# Substitutions in a nanobody against a MarR-type protein

The surface covered by this nanobody lay mainly along a helix near the C-terminus of its target, an HTH marR-type domain-containing protein from Bacillales. Acidic side chains surrounded a leucine and a tyrosine there, and a second patch came from earlier in the target chain.

Target sequence: MLNTYIKECLYFTANRLSRVITKMAEDEFAASGLSPTYAYLLMAVYEKEGISQKELGEILHLQPSTVTRLVEKLAVKGLVYNRVEGRMSLIYTTDKGKALEKVIHECWMNLRSRYGAILGHAEGDELSLRLYEVSDQLENKD

Starting nanobody: DVQLQASGGGSVQAGGSLRLSCVASQNISDSWIAGWYRQVPGSQRERVALIRMETKLYAGSVEGRFTISRDNAKNSIYLQMNNLKPEDSAVYYCRAKWSRWYWGQGTQVTVSS

A model of the two together, with the target as the first chain:
Amino acid sequence: MLNTYIKECLYFTANRLSRVITKMAEDEFAASGLSPTYAYLLMAVYEKEGISQKELGEILHLQPSTVTRLVEKLAVKGLVYNRVEGRMSLIYTTDKGKALEKVIHECWMNLRSRYGAILGHAEGDELSLRLYEVSDQLENKD
Amino acid sequence: DVQLQASGGGSVQAGGSLRLSCVASQNISDSWIAGWYRQVPGSQRERVALIRMETKLYAGSVEGRFTISRDNAKNSIYLQMNNLKPEDSAVYYCRAKWSRWYWGQGTQVTVSS
């Protein structure tokens, strides 16, 4: 019955998928010089210059302390800077950080294309959206 | 803060059609997840349709009959509902997310036999 437990439980199947896709992401984002986590943070800033650290935590599903550390690391690398406006810390790209946008976008597209070629491109996109929805449902119970 | 205004609900006989609209108070781009949920009193809200970029998901009970779309120039999300059935009667809510989820006010859809 071990195969039943493995195949019929989200705990095992989701964690296995996470390990597989993380390896692919690390391989594809290597060309950016950043781990996927840092690259995704920059992608959020590209989408909204002046994004707050609170919004970064919400969109990336990260704890506030984690966001703070990642932003600080990117700032030390000269890729972002912050401005304090009232009680909010707003994050912007530097010229150096903005210069990475093209490479990061290509890395993201290559990752998506890689698993799309294996799963079917429409099927890969549908799975990604479905997993996002399922995660949101399980986390919020609404 | 993003506000969502849903409209287009109403009463229709089985087999009829309705088009729901949801207008956002600010620009919503393709990177946002947007969609429609419905709720019958005493039940949990259920996902009817979601859209992100060009990718769409539908509940099995509506696939082939409902179509979700968006018009970024109008900051709008639509649900075209064809061949409506009494089981489709519910309050329909739109949602959108960039950093967090926002809910629109519901619009009532009533399908009579």
């Amino acid at each position: 019955m071990l195969n039943t437990y493995i195949k019929e439980c989200l705990y095992f199947t989701a964690n296995r998928l996470s390990r597989v896709i993380t390896k692919m992401a690390e391989d594809e984002f290597a060309a950016s010089g950043l781990s996927p986590t840092y690259a995704y943070l920059l992608m959020a800033v590209y989408e909204k210059e002046g994004i707050s650290q609170k919004e970064l935590g919400e969109i990336l599903h990260l704890q506030p302390s984690t966001v703070t550390r990642l932003v600080e690391k990117l700032a030390v690398k000269g890729l972002v800077y912050n401005r304090v406006e009232g009680r909010m810390s707003l994050i912007y790209t530097t010229d150096k950080g903005k210069a990475l946008e093209k490479v990061i976008h290509e890395c993201w597209m290559n990752l998506r294309s890689r698993y799309g070629a294996i799963l079917g491109h429409a099927e890969g996109d549908e799975l990604s959206l479905r997993l996002y929805e399922v995660s949101d449902q399980l986390e919020n119970k609404d | 803060d993003v506000q969502l205004q849903a409209s287009g609900g109403g009463s229709v006989q089985a087999g009829g059609s309705l088009r729901l609209s949801c207008v956002a108070s600010q620009n919503i781009s393709d990177s946002w997840i947007a969609g429609w949920y419905r709720q019958v009193p005493g039940s949990q809200r259920e996902r009817v349709a979601l859209i992100r970029m060009e990718t769409k998901l539908y509940a099995g009970s509506v696939e082939g009959r409902f179509t979700i779309s968006r018009d970024n120039a109008k900051n709008s999300i639509y649900l075209q509902m064809n061949n409506l059935k009494p089981e489709d009667s519910a309050v329909y809510y739109c949602r959108a997310k960039w950093s967090r989820w926002y809910w629109g006010q519901g619009t009532q859809v009533t399908v009579s036999s």

Residues are numbered sequentially along each chain, not by an antibody scheme. Every structure and effect described here was computed from predicted models, and none was measured. Each design was made from the running best and compared with it, and all substitutions were in the nanobody.

## Design 1: K97N

K97N, in CDR3, gave a higher predicted affinity. The lysine had formed hydrogen bonds with target H61 and Y132 and rested against Y132. Asparagine gave up H61 but kept both kinds of contact with the tyrosine. A compact, neutral amide may have served Y132 with less loss of flexibility than a long lysine. This design became the running best.

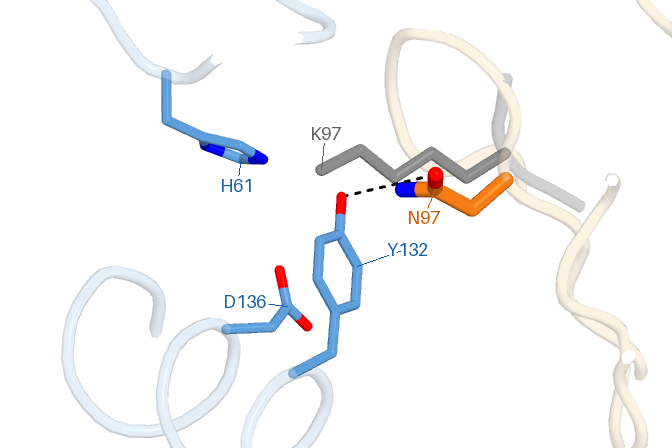
K97N near target H61, Y132 and D136, with the old side chain in gray, the new one in orange and target residues in blue. Throughout, dashed lines are the polar contacts of just the one model drawn; some don't hold up in repeat predictions, and the text doesn't count them.

## Design 2: I33Y

Substituting I33Y in CDR1 produced a poorer predicted binder. Isoleucine had lain against target L129 and Y132, a natural nonpolar match, and tyrosine touched the same residues. The contacts alone did not explain the decline, although a broad ring with a hydroxyl may have fitted this hydrophobic patch less well. I33 was retained.

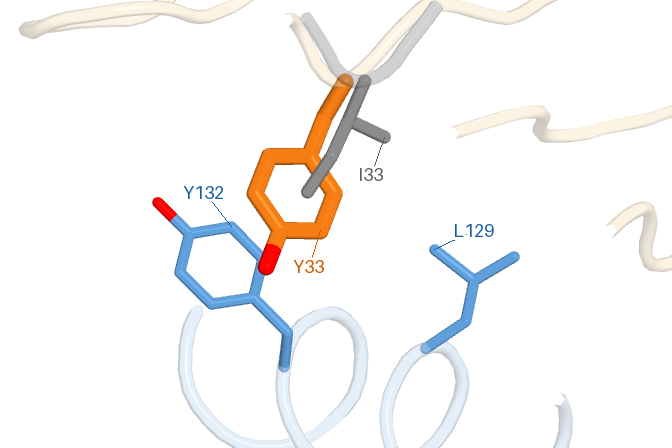
I33Y beside target L129 and Y132.

## Design 3: T55V, N97Y and S99T

With T55V in CDR2 and N97Y and S99T in CDR3, the modelled interface deteriorated sharply. Beforehand, T55 had touched target D125, E126 and L129, N97 had hydrogen-bonded to Y132, and S99 had rested on I59. The variant could not be placed reliably, so its contacts were unknown. Removing the hydroxyl at 55, adding a ring at 97 or branching the side chain at 99 could each have contributed, and none was kept.

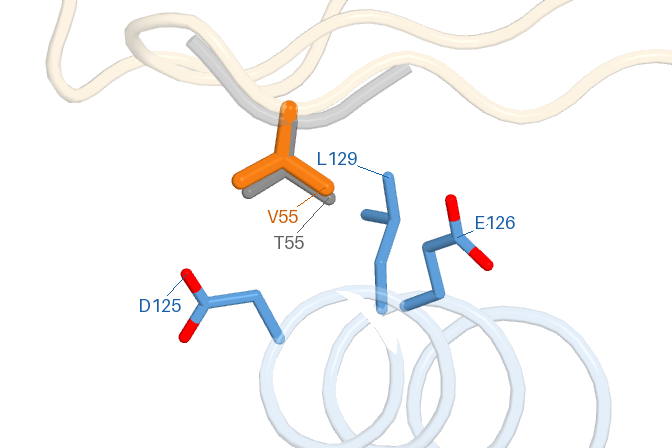
The T55V site with target D125, E126 and L129.

## Design 4: W98H

The modelled interaction got weaker with W98H in CDR3. Tryptophan had spread across target E47, K48, I51 and I59 and formed a hydrogen bond with E47. Histidine only leaned on E47, and the hydrogen bond from nanobody S31 to that glutamate also disappeared. The smaller ring apparently left the isoleucines less covered with nothing gained in return, so W98 stayed.

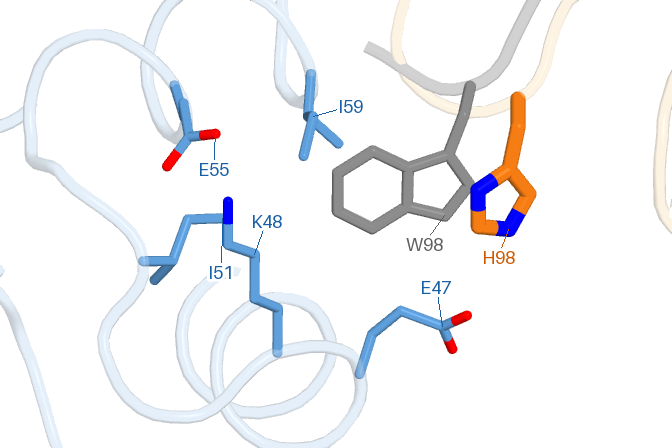
W98H among target E47, K48, I51, E55 and I59.

## Design 5: R95Y

R95Y, at the base of CDR3, was expected to reduce affinity greatly. Arginine's salt bridge with target D136 gave way to a hydrogen bond from the neutral tyrosine.

The effects spread further. Nanobody N97 gained a hydrogen bond to D136, while S99 reached target E58 and W101 reached N140. However, S31 and W98 lost their hydrogen bonds to target E47, and W98 left K48. The new contacts seemed a poor exchange for these and for a charge pair on an acidic helix. R95 was kept.

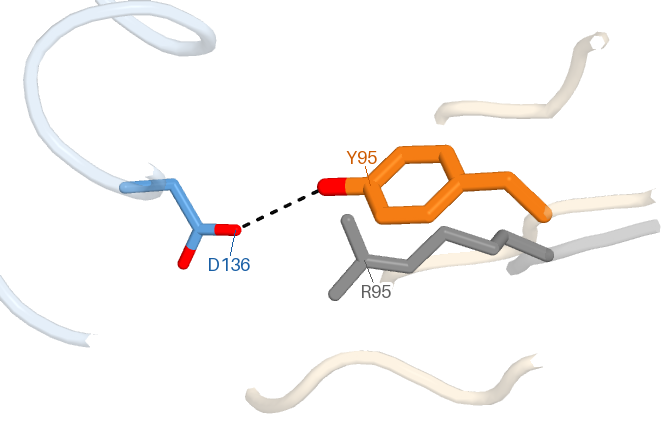
R95Y next to target D136.

## Design 6: S31E, T55S and K56R

Combining S31E in CDR1 with T55S and K56R in CDR2 left predicted affinity about the same. S31 had hydrogen-bonded to target E47, whereas glutamate, which shares that residue's charge, found no lasting partner. Serine at 55 only grazed D125, E126 and L129, where threonine had sat firmly. Position 56 just brushed E126 as either lysine or arginine.

Nanobody W98 also lost its hydrogen bond to E47 and its contacts with K48 and I51. These interactions may have been worth little, or their loss may have been offset. The running best did not change.

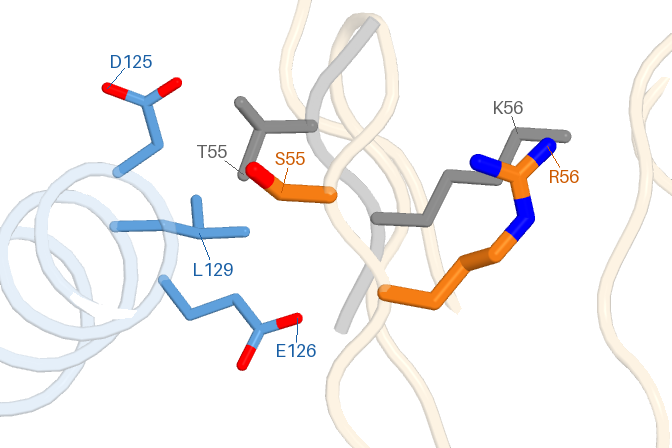
T55S and K56R near target D125, E126 and L129.

## Design 7: T55Y

T55Y made the nanobody a much poorer predicted binder. Threonine had nestled against target D125, E126 and L129, but with tyrosine no dependable binding arrangement emerged. Since serine had been tolerated in combination, the likely difficulty was the bulk of a ring so close to the helix. The substitution was dropped.

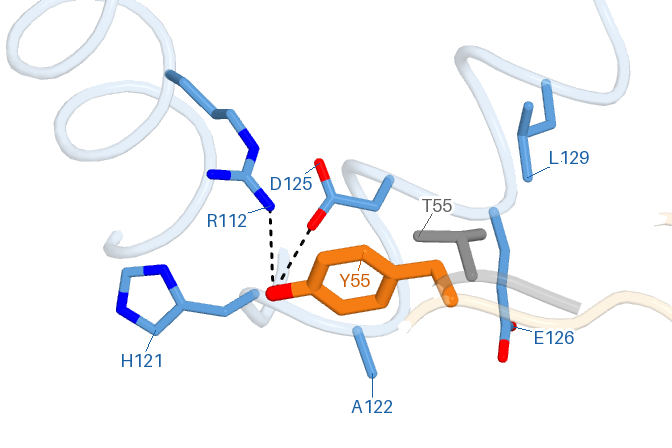
T55Y with target R112, H121, A122, D125, E126 and L129.

## Design 8: S99L

The modelled interface improved greatly with S99L in CDR3. Serine had touched target I59, and leucine lay against both I59 and E47. Its branched hydrocarbon probably made a better partner for the isoleucine than a small hydroxyl group had.

Elsewhere, nanobody W101 gained contact with target E133, while T55 drew away from D125. S31 lost its hydrogen bond to E47, and W98 stopped resting against that residue. The benefit may therefore have included a small resettling of the whole interface. This design became the running best, carrying K97N and S99L.

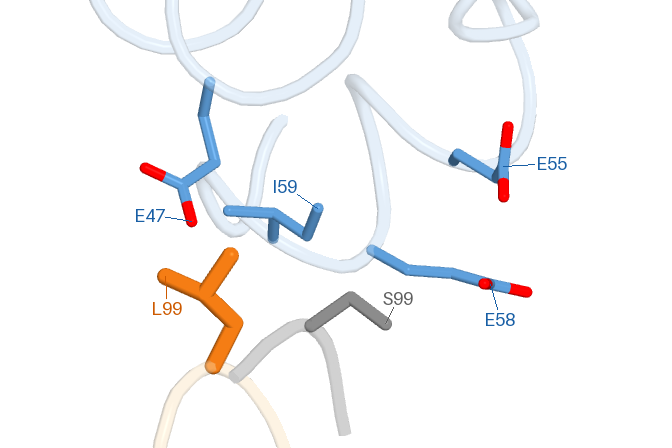
S99L near target E47, E55, E58 and I59.

## Design 9: R52H, N97S and L99S

Predicted affinity was far lower after R52H in CDR2 was combined with N97S and L99S. Histidine still touched target L129, as arginine had. Serine at 97 lost the hold on Y132, and serine at 99 kept I59 but not E47.

Nanobody W101 slipped off Y132 and E133, and W98 traded its hydrogen bond to E47 for simple contact, while T55 regained D125. Undoing the favorable leucine plausibly explained part of the loss, though the other substitutions may have added to it. None was carried forward.

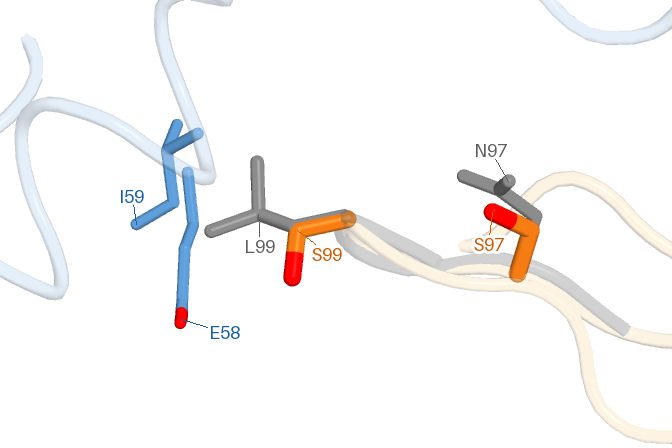
L99S and N97S with target E58 and I59, the old binder laid onto the new pose.

## Design 10: T55Y

Introduced into the running best that now contained L99, T55Y was expected to reduce affinity severely. Threonine had been touching target E126 and L129, and the tyrosine variant again had no trustworthy position on the target. The same result in both backgrounds pointed to a local lack of room, and T55 remained.

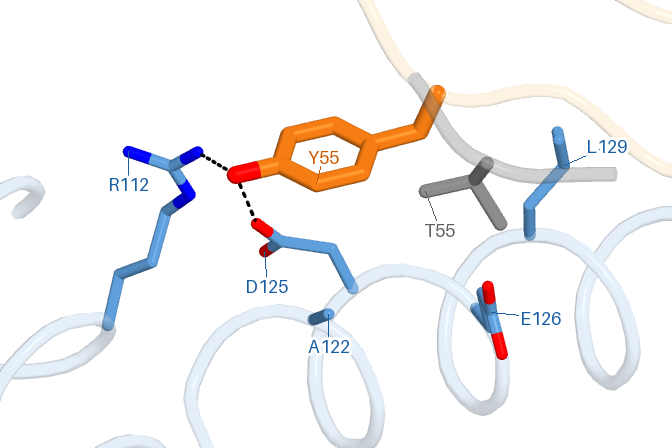
T55Y among target R112, A122, D125, E126 and L129.

## Design 11: N97R

With N97R, the modelled interaction became much weaker. Asparagine had rested against target Y132 and hydrogen-bonded to it, while the arginine variant gave no credible complex to inspect. Nearby acidic residues were evidently not enough to make a positive charge useful. Lysine had been workable here, so arginine's broad guanidinium group may have been the obstacle. N97 was retained.

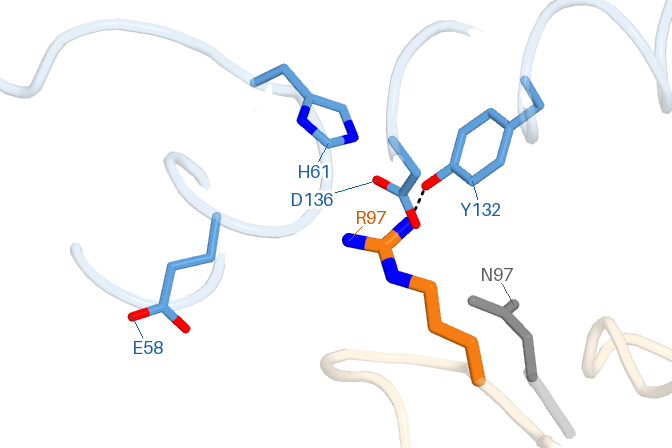
N97R near target E58, H61, Y132 and D136.

## Design 12: N97G

N97G led to a far poorer predicted binder, whose placement on the target was uncertain. Glycine had no side chain to reproduce asparagine's hydrogen bond and close contact with target Y132, and it may also have loosened CDR3. It was not adopted.

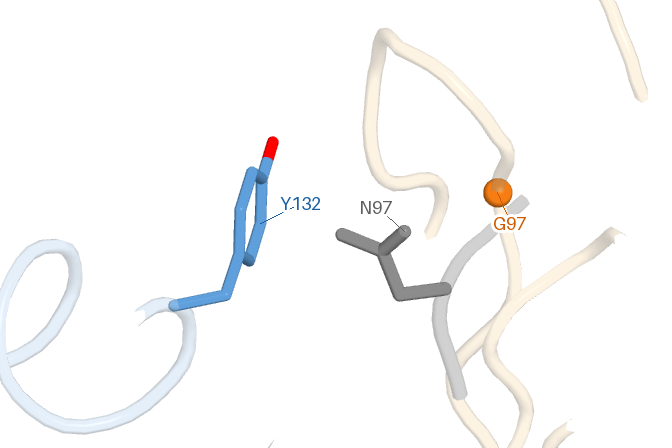
N97G beside target Y132.

## Design 13: L57Y, W98Y and W101Y

The modelled interface deteriorated badly when L57Y in CDR2 joined W98Y and W101Y in CDR3. L57 had covered target E126, L129 and R130, and W98 had hydrogen-bonded to E47. W101 had stretched over Y132, E133 and D136, with a hydrogen bond to D136.

The variant did not settle into a reliable pose. Tyrosine was bulkier than the leucine and smaller than the tryptophans, so both crowding and lost coverage were possible. No single substitution could be blamed, and all were discarded.

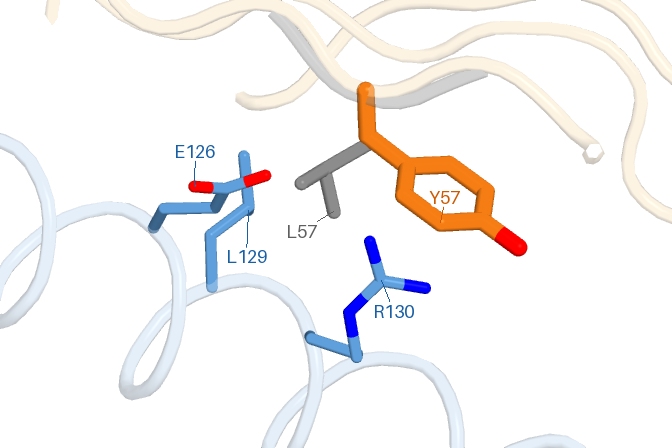
L57Y with target E126, L129 and R130, the variant laid onto the earlier design's pose.

## Design 14: M53Y, N97L and L99S

Together, M53Y in CDR2, N97L and L99S lowered predicted affinity considerably. Position 53 had no steady contact with the target before or after. Leucine at 97 still lay against target Y132 but could not hydrogen-bond to it. Serine at 99 only skimmed E55, E58 and I59, where leucine had pressed on E47 and I59.

Nanobody S31 and W98 recovered contacts with E47, and T55 with D125. Meanwhile, framework Y37 lost its hydrogen bond to E133, R52 left L129 and W101 left Y132. A poorer grip on the helix and on I59 was a plausible cause, and the running best stood.

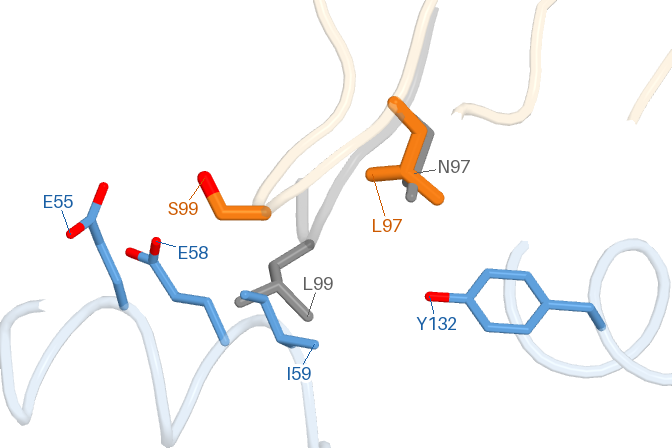
L99S and N97L with target E55, E58, I59 and Y132, the old binder laid onto the new pose.

## Design 15: N97Q

For N97Q, predicted affinity was much lower. Glutamine offered the same amide that asparagine had used to bond with target Y132, only one methylene further out, yet no convincing complex formed in the model. This suggested that the exact placement of the polar group mattered. Length alone could not be the rule, given the starting lysine. Asparagine stayed.

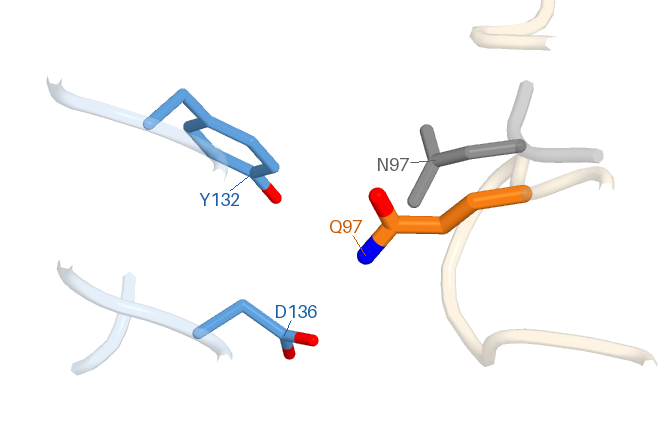
N97Q near target Y132 and D136.

## Design 16: A34V, R52K and W98N

The combination of A34V in CDR1, R52K and W98N was expected to enhance affinity. Neither alanine nor valine at 34 made steady contact with the target, and lysine at 52 lay against target L129 just as arginine had. Asparagine at 98 gave up tryptophan's hydrogen bond to E47 and found no replacement.

These contacts did not explain the gain, and no substitution could be credited alone. The result did suggest that W98 was dispensable in this setting, perhaps because L99 now covered I59. All three substitutions were carried forward.

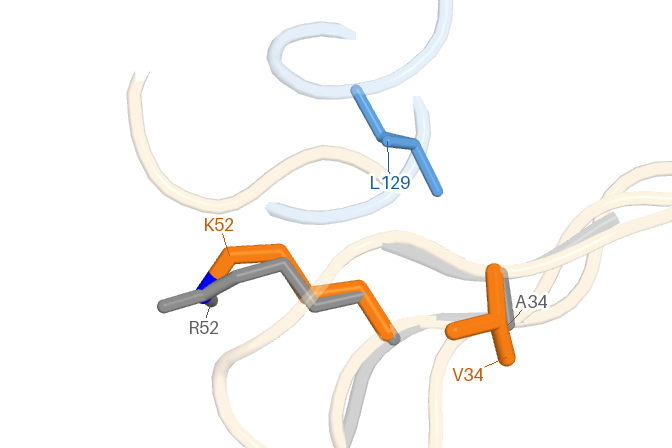
R52K and A34V with target L129.

## What the predictions favor on this target

The overall best was Design 16, which carried A34V, R52K, K97N, W98N and S99L. It was a far better predicted binder than the starting nanobody, and its interface was modelled with confidence.

Final nanobody: DVQLQASGGGSVQAGGSLRLSCVASQNISDSWIVGWYRQVPGSQRERVALIKMETKLYAGSVEGRFTISRDNAKNSIYLQMNNLKPEDSAVYYCRANNLRWYWGQGTQVTVSS

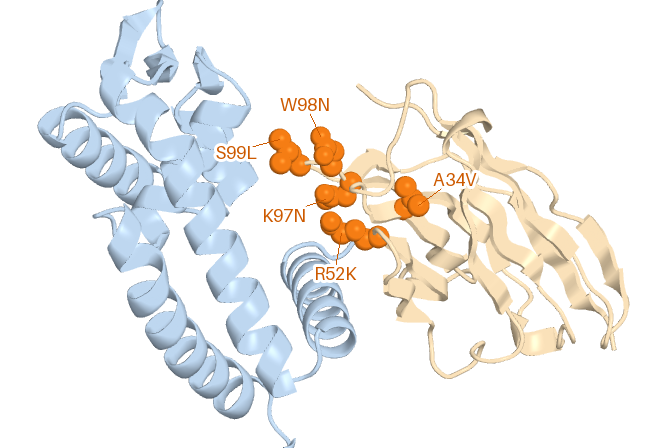
The whole final complex, with the target in pale blue, the nanobody in pale orange and side chains that differ from the start as orange spheres.

The predictions favored close-fitting cover around target L129 and Y132. Nanobody I33 touched both, while K52, T55 and L57 gathered around L129. Position 33 preferred isoleucine to tyrosine, and position 55 suited a small side chain. At 97, asparagine was the best partner tried for Y132.

The acidic part of the helix was met by positive charges and hydrogen-bond donors. Nanobody R95 formed a salt bridge with target D136, and W101 hydrogen-bonded to it while covering Y132 and E133. Framework R47 paired with E133 despite lying near the like-charged target R130, with Y37 adding a hydrogen bond and L50 nonpolar contact. These framework residues were never varied, so their value was untested. On the second patch, the models favored hydrophobic L99 against target I59, whereas hydrogen bonds to E47 appeared expendable.

The predictions argued against tyrosine at 33, 55 or 95, against arginine, glutamine or glycine at 97, and against returning to serine at 99. They favored keeping the charge pair with D136, the asparagine at Y132 and the leucine on I59.